The site considered here, on a bacterial arsenate reductase, posed a mixed chemical problem. A helix and a neighboring strand, joined by a short loop, carried greasy side chains interspersed with charged ones. A binder had to cover the hydrophobic parts without leaving polar groups buried and unpaired.

All structures and binding outcomes described here were computed, not measured.

The target sequence was: MGLKIYHNPRCSKSRQALVILTEAGVDFDIVEYLKTGLSIGELEDLATKIGGDVRAMMRAGEGIYKELQLENESDDTALIKAMAENPILLERPLVSDGKMALVCRPPELAERFFD

The starting nanobody was: QVQLQESGGGLVQAGGSLRLSCAASGNIFSHSPFGWYRQAPGKERELVASIYSGGYTYYADSVKGRFTISRDNAKNTVYLQMNSLKPEDTAVYYCAARLIRVTDLGIVRVGPYIYWGQGTQVTVSS

The predicted pose of the binder on its target:
């Protein structure tokens, strides 16, 4: 699986990470996940690559996170399902390759995927 | 194959303005990222401004508020409007592009090559 950025163009940190990857001269895919959606399988793959902690790739400050009471949810499968149904819950920018995924906050963490 | 040709450079007094153009030929796509870079004598080439799909832009801190990047997709041309020019802006300016492919699912695949123009000299006198 190749290099990908899960990108929200309205987010300044996501735009900064995009600049970093663009200037690196490497192949990568731009996934505007709010437009394409996120499948269960894709989210499970990201959860594995980020180190198994689903919450590390979630935006806990979103209204839907509180509405669904996800802070109290103990089932990772339920968290993944909530993210598939509400893609805004994905923390961005998220960069992944065949081995790992990383929430690039600050955006300079994207540099770990090249060099 | 992509070819990029810069124009619009020249000599200008400090405080003046110039508009650089980068005409693209070949299979440049309207969503392709374009950037303007500059290289002053004895210095490394640096990114000045870039423009991306959807029209959002990035500027180096040294040029924010003075330079504006824009794109005319009908003419396959990218512009750099440079206002309030300073002697420190003296450099050879290069445009650069990446090729992209948009998949059926809407994912944008960015190719590995950076395509460069030949450069245009900008000289700002005091």
């Amino acid at each position: 699986m190749g290099l990908k950025i899960y990108h929200n163009p309205r987010c300044s940190k996501s735009r900064q990470a995009l600049v970093i990857l663009t200037e690196a001269g490497v192949d990568f895919d731009i996934v505007e996940y709010l437009k394409t959606g996120l499948s269960i399988g894709e989210l499970e793959d990201l959860a594995t690559k980020i180190g198994g902690d689903v919450r590390a790739m979630m935006r806990a400050g979103e209204g839907i996170y509180k509405e669904l009471q996800l802070e109290n949810e103990s089932d990772d499968t339920a968290l993944i399902k909530a993210m598939a149904e509400n893609p805004i819950l994905l923390e961005r920018p998220l960069v992944s390759d065949g081995k790992m995924a990383l929430v690039c906050r600050p955006p300079e963490l994207a540099e770990r995927f090249f060099d | 194959q992509v070819q990029l040709q810069e124009s619009g450079g020249g000599l200008v007094q400090a405080g003046g303005s110039l508009r650089l153009s980068c005409a693209a030929s070949g299979n440049i796509f309207s969503h392709s990222p374009f950037g303007w870079y500059r290289q002053a004598p004895g210095k490394e080439r640096e990114l000045v401004a870039s423009i991306y799909s959807g029209g959002y832009t990035y500027y180096a801190d040294s040029v924010k508020g003075r330079f504006t990047i824009s794109r005319d997709n009908a003419k396959n041309t990218v512009y750099l409007q440079m206002n309030s020019l300073k002697p420190e802006d003296t450099a050879v300016y290069y445009c650069a592009a990446r090729l992209i492919r948009v998949t059926d699912l809407g994912i944008v695949r960015v190719g590995p090559y950076i395509y460069w123009g030949q450069g245009t000299q900008v000289t700002v006198s005091s």

Numbering runs sequentially along each chain, with no antibody scheme applied. A script chose the replacements, and each candidate was built on and compared with the template, meaning the best design up to that point.

In the starting model, the nanobody's CDR2 tyrosines Y52, Y56 and Y58 lay around the target helix, which carried R15, L18, V19 and T22. CDR3 ran alongside the target strand, with V108 and V110 making backbone hydrogen bonds to target I30 and F28.

## Candidate 1: positions 52, 105 and 114

Replacing Y with Q at position 52, L with F at 105 and I with R at 114 made the design rank far worse. No reliable binding mode emerged, so there were no new contacts to read. In the template, Y52 covered target L18, V19 and T22, whereas in CDR3, L105 only grazed target T36 and I114 rested against target G25. Losing a broad ring over a hydrophobic patch was a plausible cause, but the replacements were not separated.

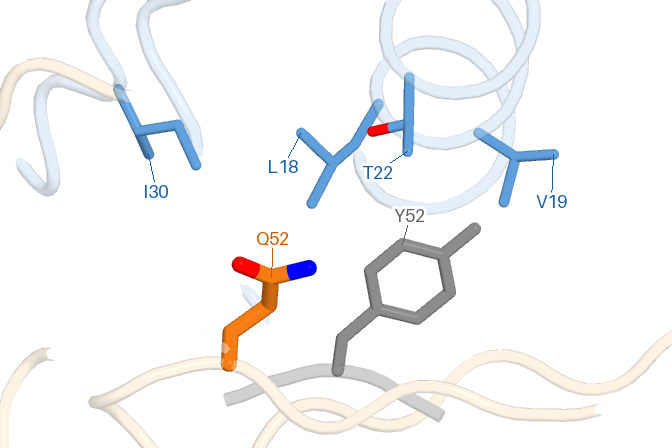
Y to Q at position 52 near target L18, V19, T22 and I30, with the old side chain gray, the new one orange and target residues blue. In every panel, a dashed line is a polar contact in that particular model; the description keeps to bonds found in a majority of the models.

## Candidate 2: positions 52, 109 and 112

With Y to F at position 52, R to K at 109 and P to L at 112, the predicted effect was strongly negative. Again the complex could not be modelled with confidence. Phenylalanine kept the ring at 52 but lacked the hydroxyl. Lysine kept the charge with which R109 formed a salt bridge to target D29, but offered fewer hydrogen-bond donors. Leucine added bulk where P112 met target D27. Any of these could have mattered.

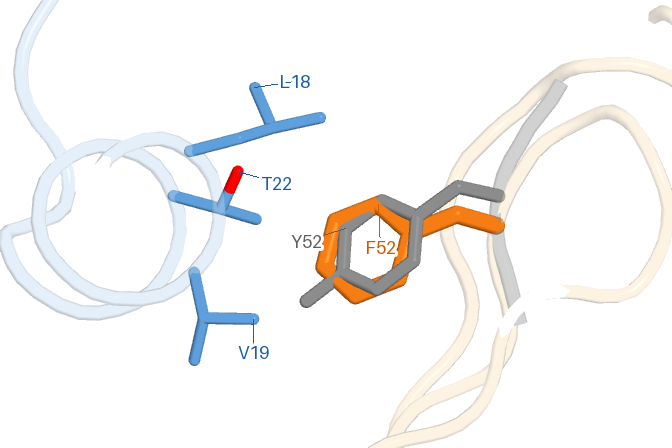
Y to F at position 52, shown with target L18, V19 and T22.

## Candidate 3: positions 108 and 112

This candidate carried V to W at position 108 and P to A at 112, and it ranked better. W108 kept valine's backbone bond and side-chain contact with target I30 and added a hydrogen bond to target E32. Where proline had simply leaned on target D27, A112 touched both V26 and D27 and hydrogen-bonded to D27 through its backbone. Proline has no amide hydrogen, so alanine may have freed a useful donor.

Nearby, binder G106 gained a backbone bond with target E32 and binder R98 settled against target T22, while I114 left target G25. More extensive pairing along the strand was a likely explanation, though neither replacement could be credited alone. Both entered the template.

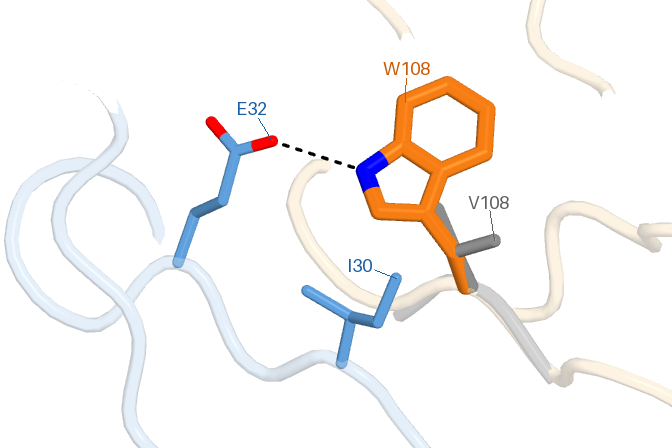
V to W at position 108, shown with target I30 and E32.

## Candidate 4: position 109

Changing R to Y at position 109 had an essentially neutral predicted effect. The salt bridge to target D29 disappeared, and the tyrosine instead lay against target D27 and hydrogen-bonded to it. One polar interaction had apparently compensated for the other, suggesting that the positive charge was dispensable in this setting. The template kept R109.

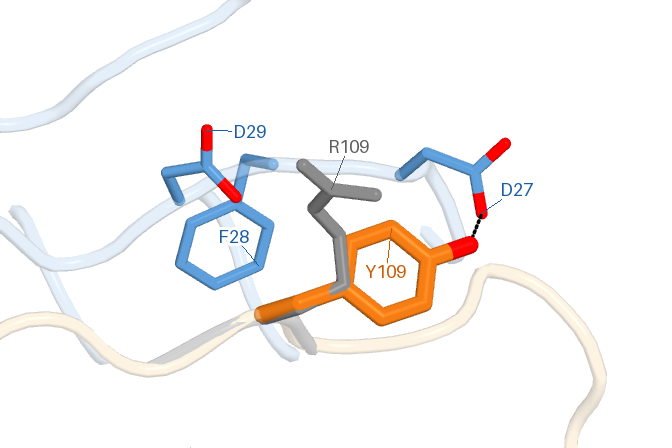
R to Y at position 109, shown with target D27, F28 and D29.

## Candidate 5: positions 108 and 110

W to N at position 108, together with V to Y at 110, ranked far worse. The prediction gave no trustworthy complex. These were the residues whose backbones paired with target I30 and F28, with their side chains covering the same hydrophobic stretch. Asparagine was a polar substitute beside I30, and tyrosine may have been too large for valine's place. Either could have disturbed the pairing, and the template stayed unchanged.

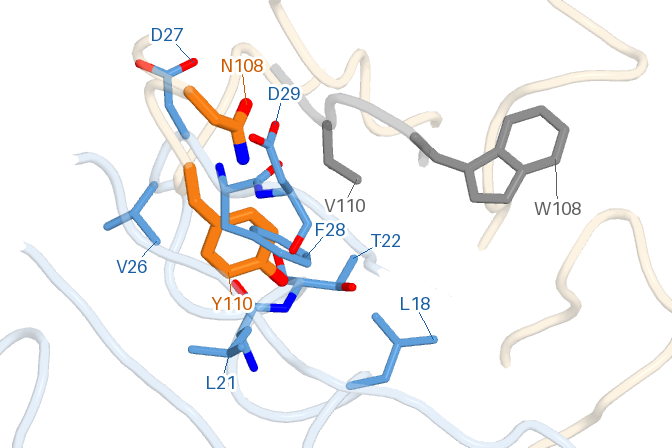
V to Y at position 110 and W to N at 108, laid onto the earlier design's pose, with target L18, L21, T22, V26, D27, F28 and D29.

## Candidate 6: position 56

The predicted effect of Y to F at position 56 was positive. In the template, this CDR2 tyrosine lay against target R15 and L18, while phenylalanine lay against R15 and V19. The hydroxyl had no evident hydrogen-bond partner, so removing it probably let a fully nonpolar ring sit more comfortably on the helix. This replacement earned the gain by itself and was carried forward.

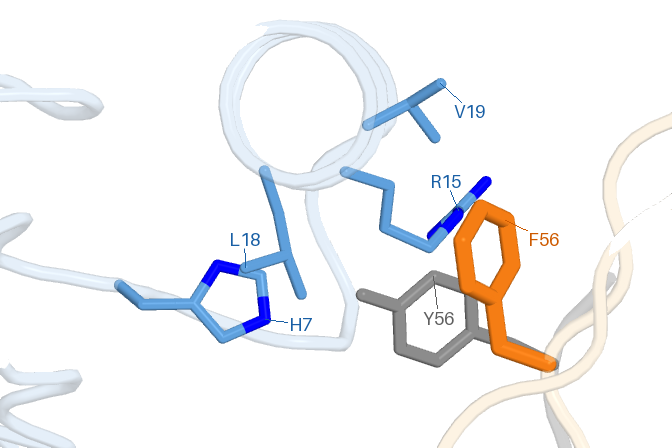
Y to F at position 56, shown with target H7, R15, L18 and V19.

## Candidate 7: position 111

G to P at position 111 ranked about level with the template. Both residues made only glancing contact with target V26 and D27, and binder R98 lost its contact with target G25. CDR3 seemed to tolerate the stiffer backbone without profiting from it, so glycine stayed.

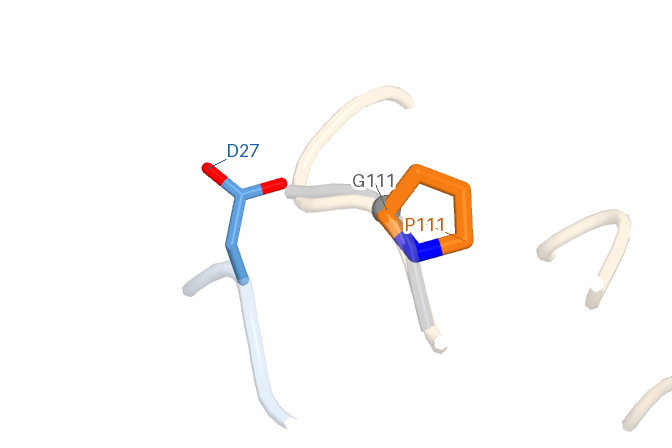
G to P at position 111, shown with target D27.

## Candidate 8: positions 56, 98 and 107

Combining F to M at position 56, R to K at 98 and I to M at 107 had a strongly negative predicted effect. The model no longer placed the nanobody with any confidence. R98, at the base of CDR3, had hydrogen-bonded to the backbone of target T22 and V26, a span that arginine's forked guanidinium can bridge more easily than lysine's single amine. The methionines also put flexible chains where F56 had met the helix and I107 had met target D29. The blame could not be apportioned, and nothing was kept.

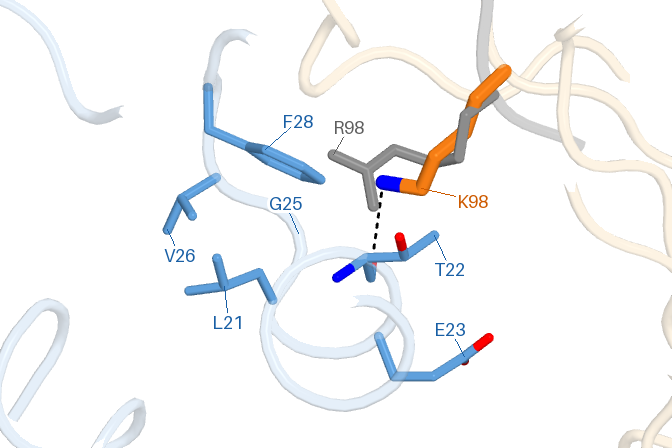
R to K at position 98, shown with target L21, T22, E23, G25, V26 and F28.

## Candidate 9: positions 31, 33 and 108

The design ranked better with H to N at position 31, P to I at 33 and W to I at 108. In CDR1, neither residue at 31 held a lasting target contact, and I33 only brushed target T22, which proline had rested against. I108 preserved the backbone bond and side-chain contact with target I30. Tryptophan's earlier bond to target E32 had already been absent from this template's model.

Binder Y52 gained a hydrogen bond to target T22, which may have contributed, as may isoleucine's preference for an extended backbone. No single replacement was isolated, and all three were carried forward.

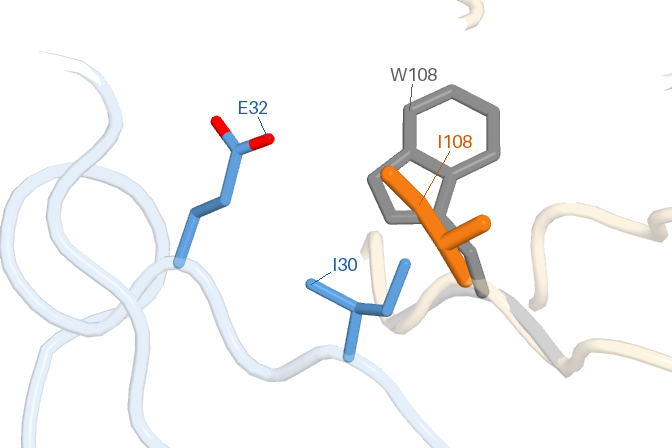
W to I at position 108, shown with target I30 and E32.

## Candidate 10: positions 58 and 109

Y to T at position 58, paired with R to Y at 109, ranked far worse. T58 still touched target V19, though with a much smaller side chain, and Y109 again exchanged target D29 for D27. Framework residue Y37, which in this template touched and hydrogen-bonded to target E23, lost both interactions. Since Y109 alone had been neutral, suspicion fell on the missing ring at 58, although that earlier test used a different template. Neither replacement was kept.

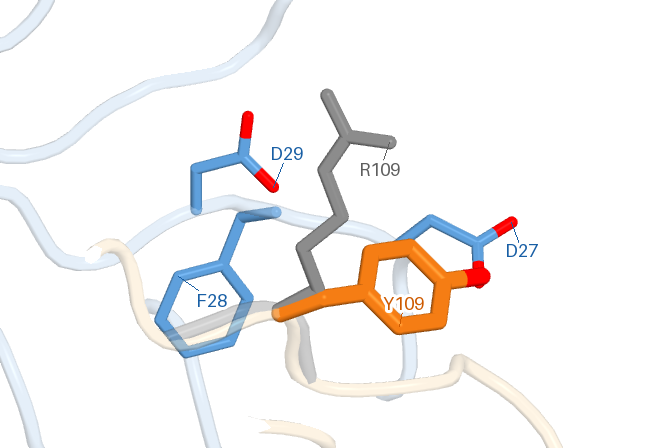
R to Y at position 109, shown with target D27, F28 and D29.

## Candidate 11: position 53

For S to M at position 53, the predicted effect was positive. Neither serine nor methionine at this CDR2 position made a persistent contact with the target, so the contacts did not explain the gain. An indirect influence on neighboring Y52 was conceivable but unproven. M53 joined the template.

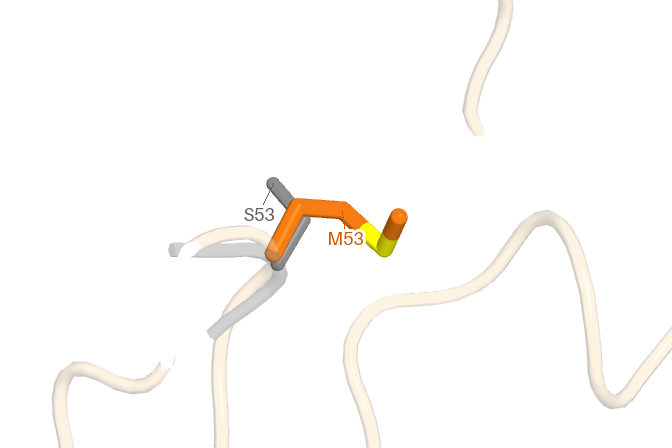
S to M at position 53, with no target residue close enough to be drawn.

## Candidate 12: position 105

Replacing L with S at position 105 left the ranking essentially unchanged. Both side chains merely skimmed target T36, so this part of CDR3 probably contributed little to the interface. Leucine was retained.

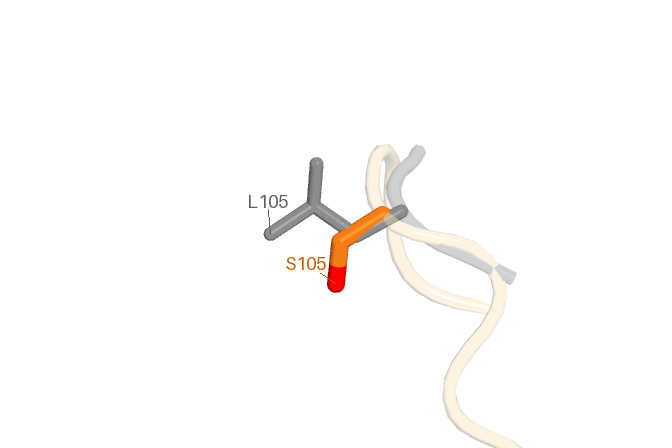
L to S at position 105, with no target residue close enough to be drawn.

## Candidate 13: position 111

G to P at position 111, now tried on the newer template, once more had a neutral predicted effect. Contact with target V26 and D27 was marginal before and after, consistent with a permissive position. The template kept glycine.

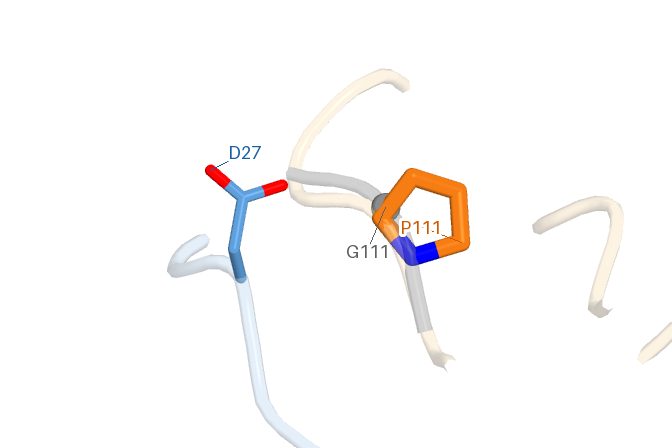
G to P at position 111, shown with target D27.

## Candidate 14: positions 33, 56 and 112

A candidate with I to H at position 33, F to D at 56 and A to R at 112 ranked far worse. I33 had sat against target T22 in this template, but histidine made no stable contact. D56 left target R15 and V19 for P9, forming no salt bridge with R15 despite its charge. Binder Y52 also lost target V19 and T22, including the hydrogen bond.

R112, by contrast, kept alanine's contacts with target V26 and D27 and the backbone bond. The damage therefore appeared to lie on the helix side, where polar residues had replaced nonpolar ones. None was carried forward.

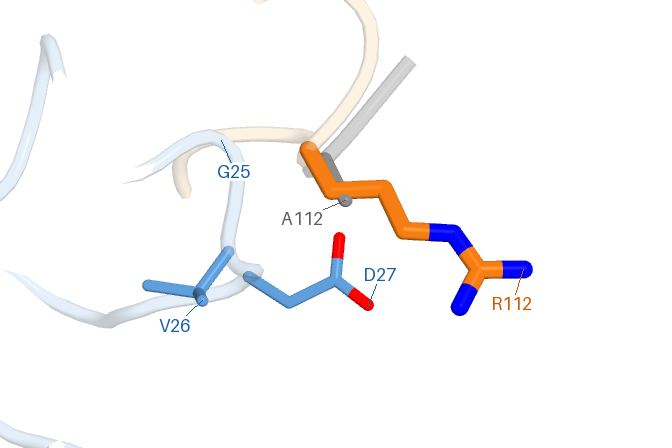
A to R at position 112, shown with target G25, V26 and D27.

## Candidate 15: position 110

V to F at position 110 had a negative predicted effect. Phenylalanine kept the backbone bond and contact with target F28 but reached toward target T22 in place of I30. Binder A112 picked up target G25, while R98 lost its bond to the backbone of target V26. The larger ring probably crowded the space between helix and strand, which would also fit the earlier candidate carrying tyrosine here. Valine stayed.

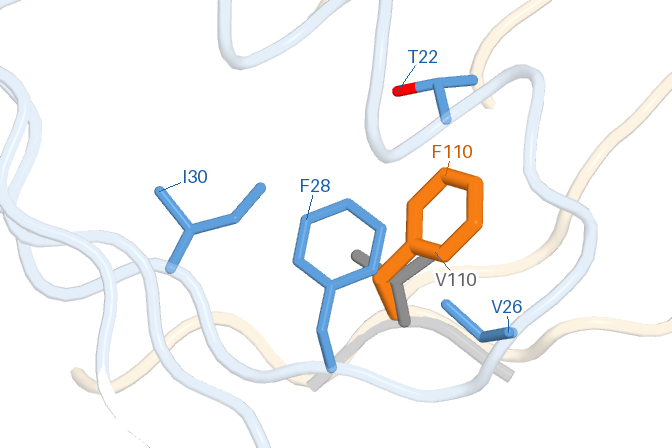
V to F at position 110, shown with target T22, V26, F28 and I30.

## The resulting design

The best design overall was candidate 11, which ranked far better than the start and had a confidently predicted interface. It differed from the starting nanobody by N31, I33, M53, F56, I108 and A112.

Its sequence was: QVQLQESGGGLVQAGGSLRLSCAASGNIFSNSIFGWYRQAPGKERELVASIYMGGFTYYADSVKGRFTISRDNAKNTVYLQMNSLKPEDTAVYYCAARLIRVTDLGIIRVGAYIYWGQGTQVTVSS

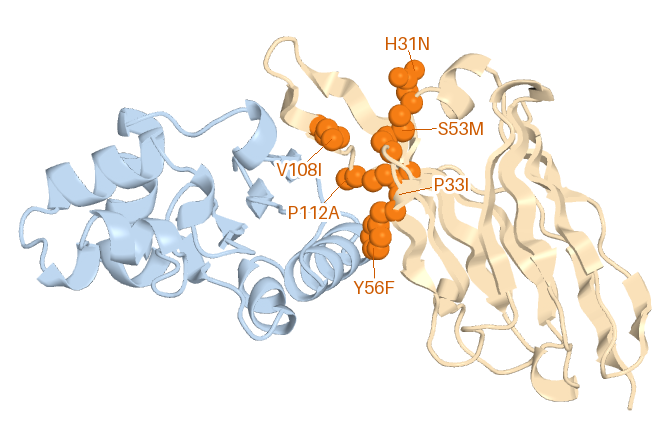
The whole final complex, with the target pale blue, the binder pale orange and side chains that differ from the start as orange spheres.

## What this target wanted

Along the target strand, the predictions favored a CDR3 paired backbone to backbone with I30 and F28. That meant a hydrophobic residue at binder position 108, a compact valine at 110 and, apparently, a free backbone amide at 112 for target D27. Binder R98 tied down the end of the target helix, while 109 could use arginine with target D29 or, in one setting, tyrosine with D27.

On the helix, the predictions favored aromatic cover: Y52 over target L18, V19 and T22, F56 against R15 and V19, and Y58 against V19. Binder I33 met target T22, and framework Y37 and L47 met E23. M53 helped for reasons the contacts did not reveal, while positions 105 and 111 tolerated the replacements tried there alone.

The clearest thing to avoid was a bulky ring at 110. The predictions also argued against polar residues at 33, 56 or 108, loss of the rings at 52, 56 or 58, and lysine at 98, but those warnings came only from combined replacements and remained less certain.